# Side-chain swaps in a minibinder for a TlpA family reductase

How can a small protein cover exposed hydrophobic side chains while also satisfying the backbone groups between them? This site on a TlpA family protein disulfide reductase from Brevibacillus mixes aromatic and aliphatic surface with polar groups that need new hydrogen-bond partners once water is displaced.

Target sequence: MKKLLLAVLVLAGSGIAVWEKPQPSAPVVADVQKPEVGFVAPHFTLTGLDNQTYKVEGKRDKPLLLNFWASWCGPCRMEAPDLQKIYEKYGGQIDMYGVNVTSSDSPEAAQAFVQSYKLTFPIPMDVSGSVANRYLVQAFPTTYLIDAQGIVRKKIIGMIDAKTLELELRQLQKEEK

Starting binder sequence: QLSKEEYYEILKQIYEKYKKYSGKDILPFAYKKDGKFKEYNIDLSKIKNAEEFFDYFYKKYLQ

All structures and outcomes here are computed predictions, untested by experiment. Each mutant is built on, and compared with, the best design so far, called the template. The binder has 63 residues, so any higher residue number belongs to the target.

## L2M, Y21F, F37V, E39Q

In the binder, Leu2 touches target Gln138, and Tyr21 lies against Met159, Ile160 and Asp161. Phe37 contacts Trp72, Ser104 and the loop from Val137 to Phe140, while Glu39 touches Trp72 and hydrogen-bonds to the Gly74 backbone.

The mutant scores far below the template. Met2 and Gln39 preserve their contacts, but Phe21 keeps only Asp161, and Val37 only Trp72 and Phe140. Lost packing at these positions is the likely cost.

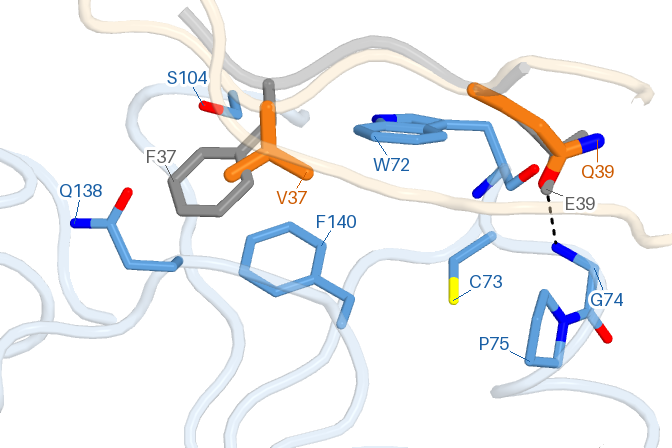
F37V and E39Q near target Trp72, Gly74 and Phe140, with old side chains gray, new ones orange and target residues blue. Each close-up shows one of several predicted models, with close polar atoms joined by dashes; the text follows the consensus of the predictions, so the two can differ.

## I10L, K17L, F37I, E39F

Binder Ile10 rests on target Gln138 and Ile157, and Lys17 touches Gly158 and hydrogen-bonds to the Ile157 backbone. Phe37 and Glu39 share Trp72.

By the score, this mutant is far inferior. It has no reliable modelled placement, so contacts cannot explain the drop.

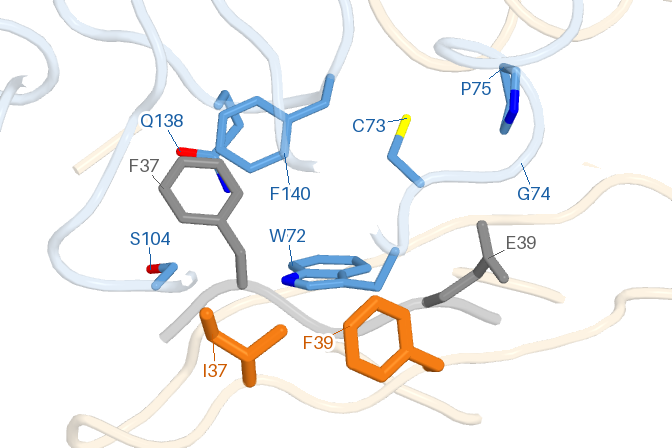
F37I and E39F laid onto the template's pose, near target Trp72 and Phe140.

## Y21Q, F37R

Polar side chains replace two binder rings: Tyr21, beside target Met159, and Phe37, against Trp72 and Phe140.

The result falls far below the template, and its position on the target is uncertain. Removing aromatic cover from both hydrophobic patches is a plausible cause.

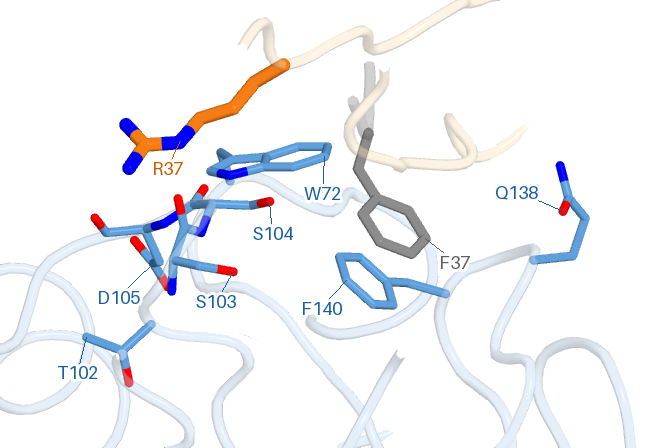
F37R superimposed on the template's pose, near target Trp72, Ser104 and Phe140.

## K17N, Y21L

Binder Lys17 bonds to the backbone of target Ile157, while Tyr21 covers Met159 through Asp161.

This pair scores above the template and is carried forward. Asn17 keeps the backbone bond, Leu21 keeps the packing, and binder Gln13 gains its own bond to the Ile157 backbone. A short amide may suit this strand better than a flexible lysine, although neither swap is tested alone.

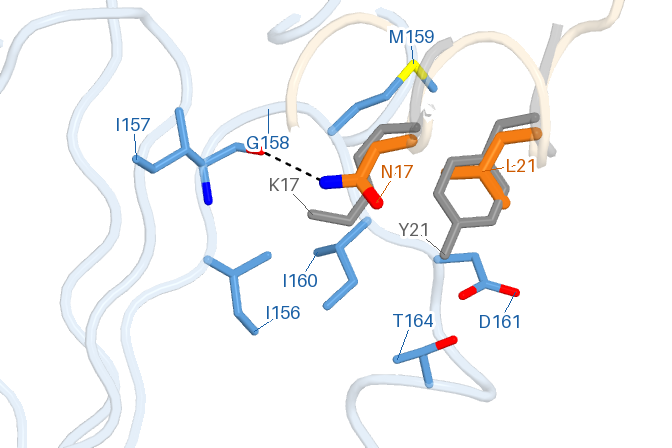
K17N and Y21L beside target Ile157 through Asp161.

## Q13N, N17R, K20N, E39Q

Binder Gln13 and Asn17 both bond to the target's Ile157 backbone. Lys20 grazes Thr164, and Glu39 meets Trp72 and Gly74.

The score puts this mutant far below the template. Asn13 and Asn20 make no lasting contact, and Arg17 trades the hydrogen bond for contact with Ile156 and Met159. Gln39 keeps its partners, and binder Tyr18 gains Pro75. Losing the bonds to Ile157 probably matters.

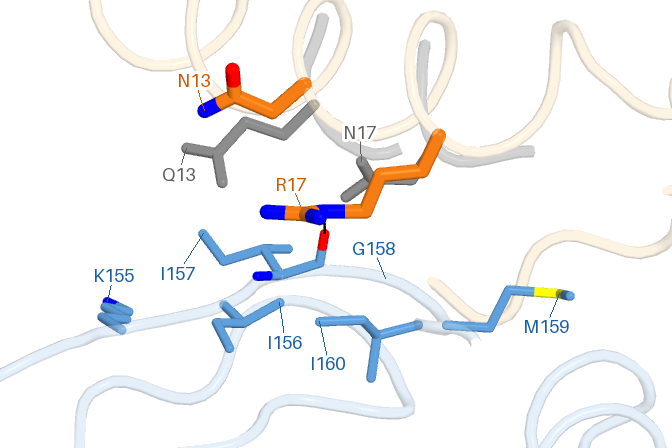
N17R and Q13N near target Ile156, Ile157 and Met159.

## L21Y, D55E

Binder Leu21 sits against target Met159, Ile160 and Asp161. Asp55, in the second helix, has no regular target partner.

The mutant is superior by the score and becomes the template. The restored Tyr21 additionally touches Met78 and hydrogen-bonds to its backbone and to Asp82. That longer, polar-tipped reach may explain the gain, though Glu55 could contribute without contacting the target.

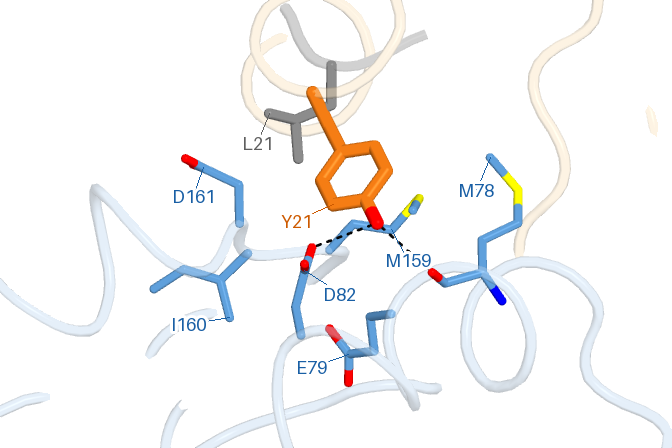
L21Y among target Met78, Asp82 and Met159.

## Y21R, A30E

Binder Tyr21 spans target Met78 and Met159. Ala30, in the first strand, nestles against Trp72, Cys73 and Phe140, bonding backbone to backbone with Phe140.

These swaps score far below the template, even though Arg21 forms a salt bridge with Asp82. Glu30 bonds to the Gly74 backbone, while binder Glu39 loses that bond. Burying a carboxylate in the hydrophobic patch may cost more than the new polar contacts repay.

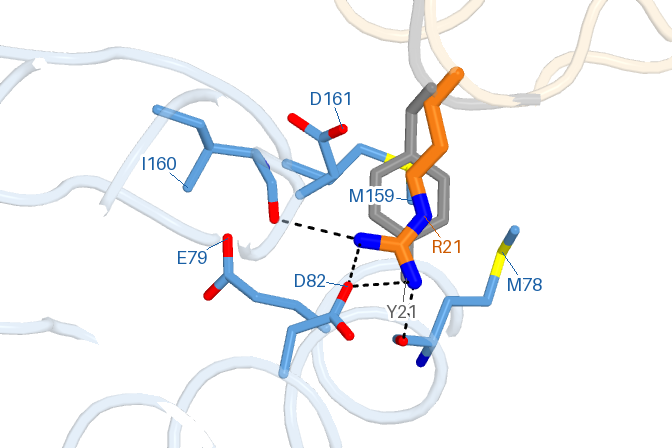
Y21R near target Met78, Asp82 and Ile160.

## L2R, Y7N, E16D, N41I

Binder Leu2 contacts target Gln138, which Tyr7 only brushes. Glu16 and Asn41 have no stable target contact.

Together the swaps score above the template, and all are kept. Arg2, the only one to engage the target, adds a hydrogen bond to Gln138 that may help. Binder Tyr18 gains Met78, but Gln13 loses its Ile157 bond, and Tyr31 and Lys32 lose some contact with Gln138. These mixed changes leave the cause open.

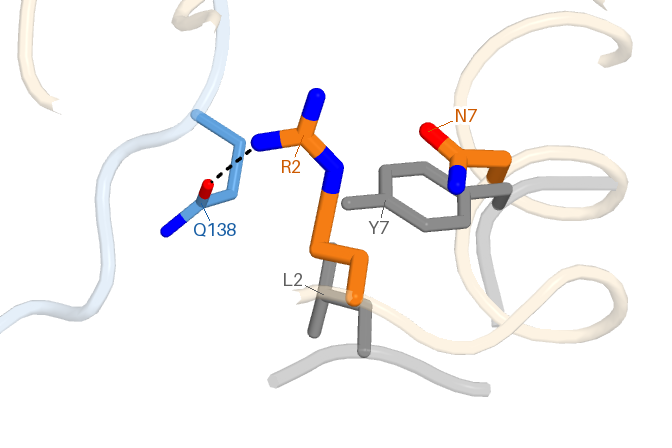
L2R and Y7N beside target Gln138.

## P28M, A30M

Binder Pro28 leans on target Pro75, and Ala30 faces Trp72, Cys73 and Phe140.

With methionine at both positions, the design is far inferior by the score. The partners are unchanged and offer no explanation. Crowding, or the loss of proline's rigidity, may be responsible.

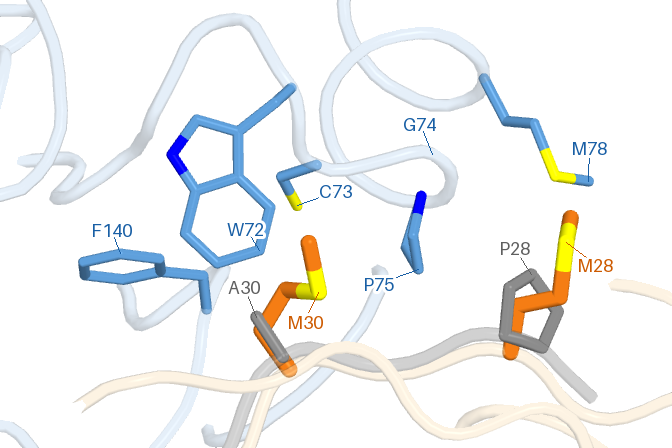
P28M and A30M near target Trp72, Pro75 and Phe140.

## R2H, Y21L, F37L, E39Y

Binder Arg2 bonds to target Gln138, and Tyr21 now contacts just Met159 through Asp161. Phe37 bridges Trp72 and the Phe140 loop, and Glu39 bonds to Gly74.

This mutant scores far below the template. His2 and Leu21 hold their contacts, but Leu37 reaches only Ala139 and Phe140, Tyr39 loses the Gly74 bond, and binder Ala30 leaves Cys73. The damage seems to centre on the binder's strands.

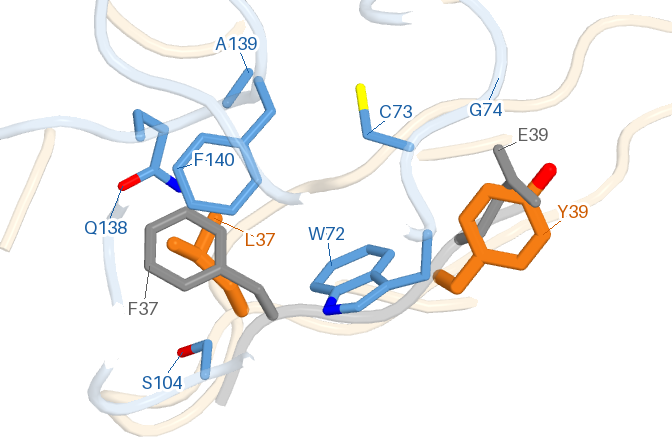
F37L and E39Y near target Trp72, Gly74 and Phe140.

## P28K, F37I

Binder Pro28 touches target Pro75, while Phe37 spreads over Trp72 and Val137 through Phe140.

The pair proves far inferior by the score. Lys28 scarcely reaches Pro75, and Ile37 retains only Val137 and Phe140. Binder Ala30 also loses Cys73, and Lys32 its bond to Asn133. A branched aliphatic side chain probably cannot replace the ring's broad face, though P28K may share the blame.

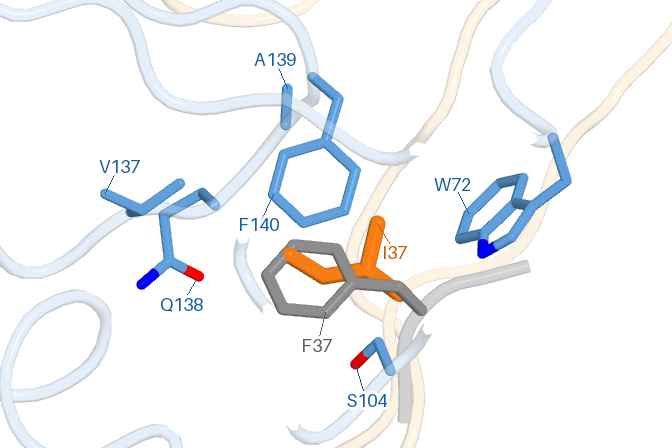
F37I among target Trp72, Val137 and Phe140.

## Y21F, E39Q

Binder Tyr21, over target Met159 through Asp161, loses its hydroxyl. Glu39, beside Trp72 and Gly74, loses its charge.

The mutant scores about level with the template, which stays. Phe21 keeps the packing and adds Met78, and Gln39 preserves its contacts. Neither hydroxyl nor charge appears essential here, which casts suspicion on F37V or L2M in the first mutant.

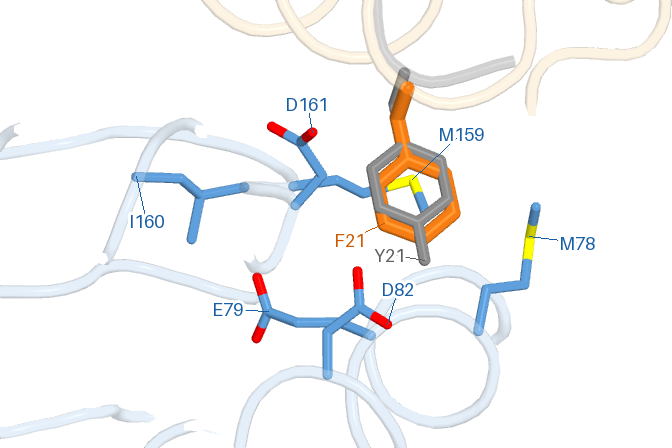
Y21F near target Met78, Met159 and Asp161.

## F37E, E39L

Binder Phe37 and Glu39 both touch target Trp72, with the ring also covering the Phe140 loop and the carboxylate bonding to Gly74.

The score drops far below the template's. Glu37 bonds to Ser104 but gives up Val137 through Ala139, Leu39 cannot make the Gly74 bond, and binder Ala30 loses Cys73. Polarity is probably mismatched at both positions.

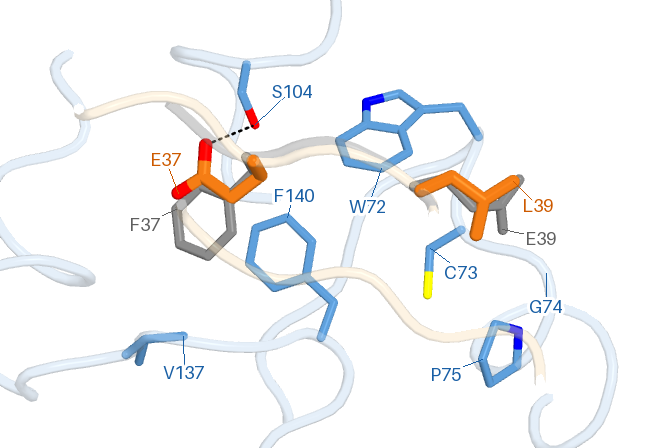
F37E and E39L near target Trp72, Gly74 and Ser104.

## I10Q, K20Y, F37N, E39W

Binder Ile10 contacts target Gln138 and Ile157, Lys20 skims Thr164, and Phe37 and Glu39 meet Trp72.

This combination scores far below the template and yields no trustworthy pose. Amides at positions 10 and 37 may remove too much hydrophobic surface.

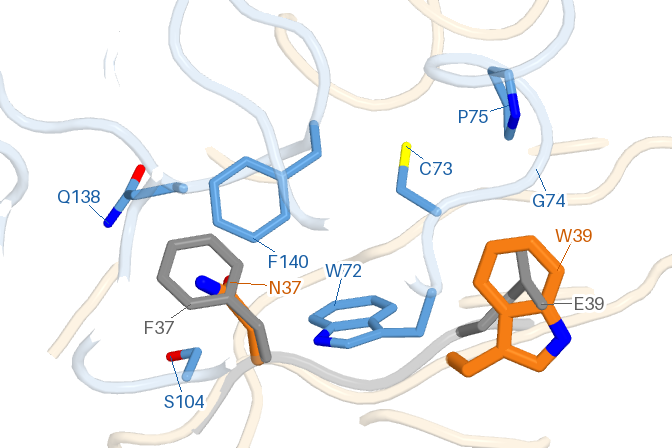
F37N and E39W overlaid on the template's pose, near target Trp72 and Phe140.

## Q13L, Y31F

Binder Gln13 lies against target Ile157, and Tyr31 lightly touches Gln138 and Ala139.

By the score, the mutant is inferior. Leu13 and Phe31 have the same neighbours as before, so the contacts give no reason. Both swaps remove polar groups, which might favor the binder's fold or hydration.

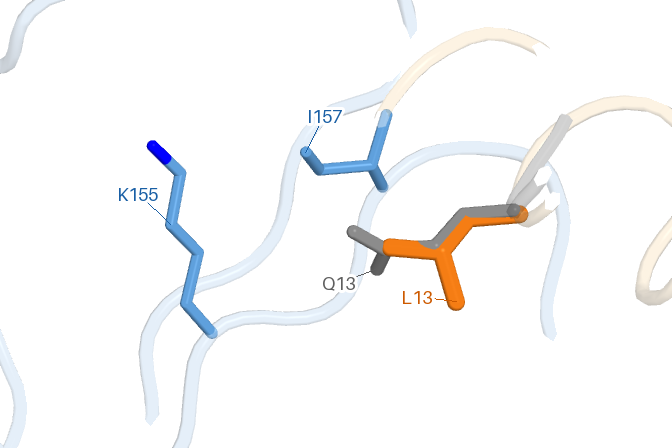
Q13L beside target Lys155 and Ile157.

## Q13M, A30Y

Binder Gln13 touches target Ile157, and the Ala30 methyl group sits by Trp72, Cys73 and Phe140.

The mutant lands far below the template. Met13 keeps Ile157, and Tyr30 adds Pro75 and a bond to the Trp72 backbone. However, binder Tyr18 loses Met78, Lys32 its Asn133 bond, and Glu39 its contact with Trp72. The large ring probably wedges the surfaces apart.

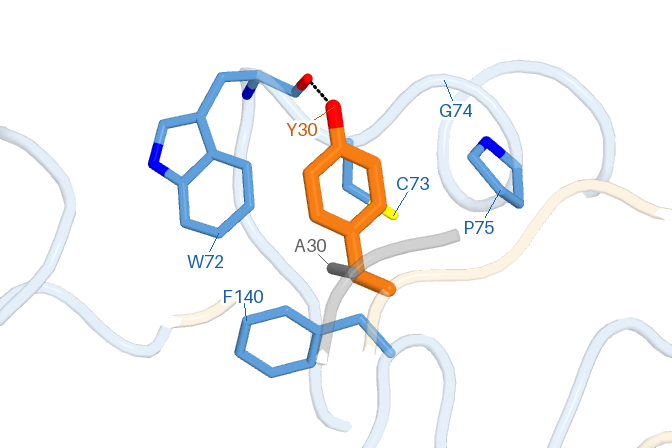
A30Y among target Trp72, Cys73, Pro75 and Phe140.

## I10L, Y18F

Binder Ile10 meets target Gln138 and Ile157, while Tyr18 rests on Met78 and Met159.

The score is essentially unchanged, and the template is retained. Leu10 keeps the same partners, while Phe18 touches the methionines more lightly. These conservative swaps appear to be tolerated.

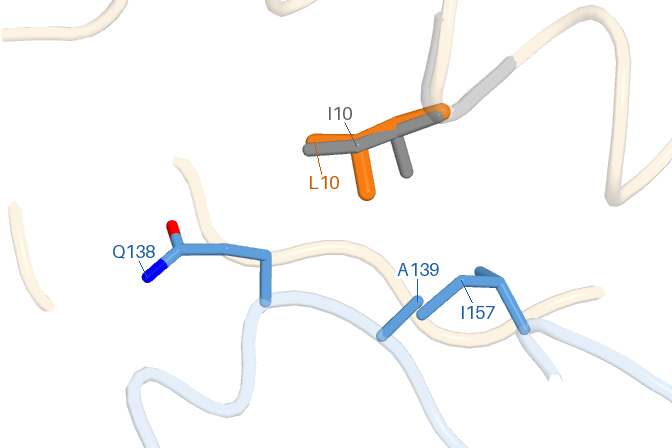
I10L near target Gln138, Ala139 and Ile157.

## What the predictions favor

The best design is the template formed by L2R, Y7N, E16D and N41I, which also carries K17N and D55E. It scores far above the start, with a confidently predicted interface.

Final sequence: QRSKEENYEILKQIYDNYKKYSGKDILPFAYKKDGKFKEYIIDLSKIKNAEEFFEYFYKKYLQ

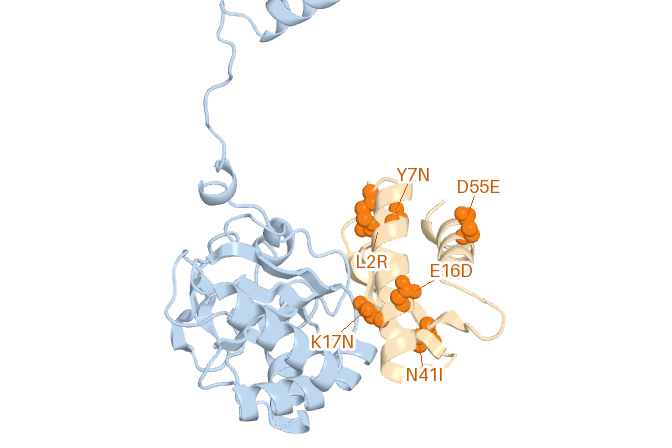
The final complex, with the target pale blue, the binder pale orange and side chains that differ from the start as orange spheres.

Against target Trp72 and Phe140, the predictions favor a broad aromatic ring at binder position 37 and a small residue at 30. Every mutant replacing Phe37 or Ala30 scores far lower, although each carries other swaps too. Around them, binder Ala30 and Lys32 pair with the target backbone, Pro28 meets Pro75, and glutamate or glutamine at 39 bonds to Gly74.

Along the binder's first helix, the modelled interface uses aliphatic residues at 10 and 14 against target Ile157, glutamine at 13, and a backbone-bonding asparagine at 17. Tyrosine or phenylalanine suits positions 18 and 21, near the target's methionines. Ahead of that helix, Arg2 may help by bonding to Gln138.

The predictions argue against bulk or charge at 30, nonaromatic residues at 37, and swaps that abandon the target backbone at Gly74 or Ile157. A new hydrogen bond or salt bridge is no guarantee of a better score, so judge each one alongside what the rest of the interface loses.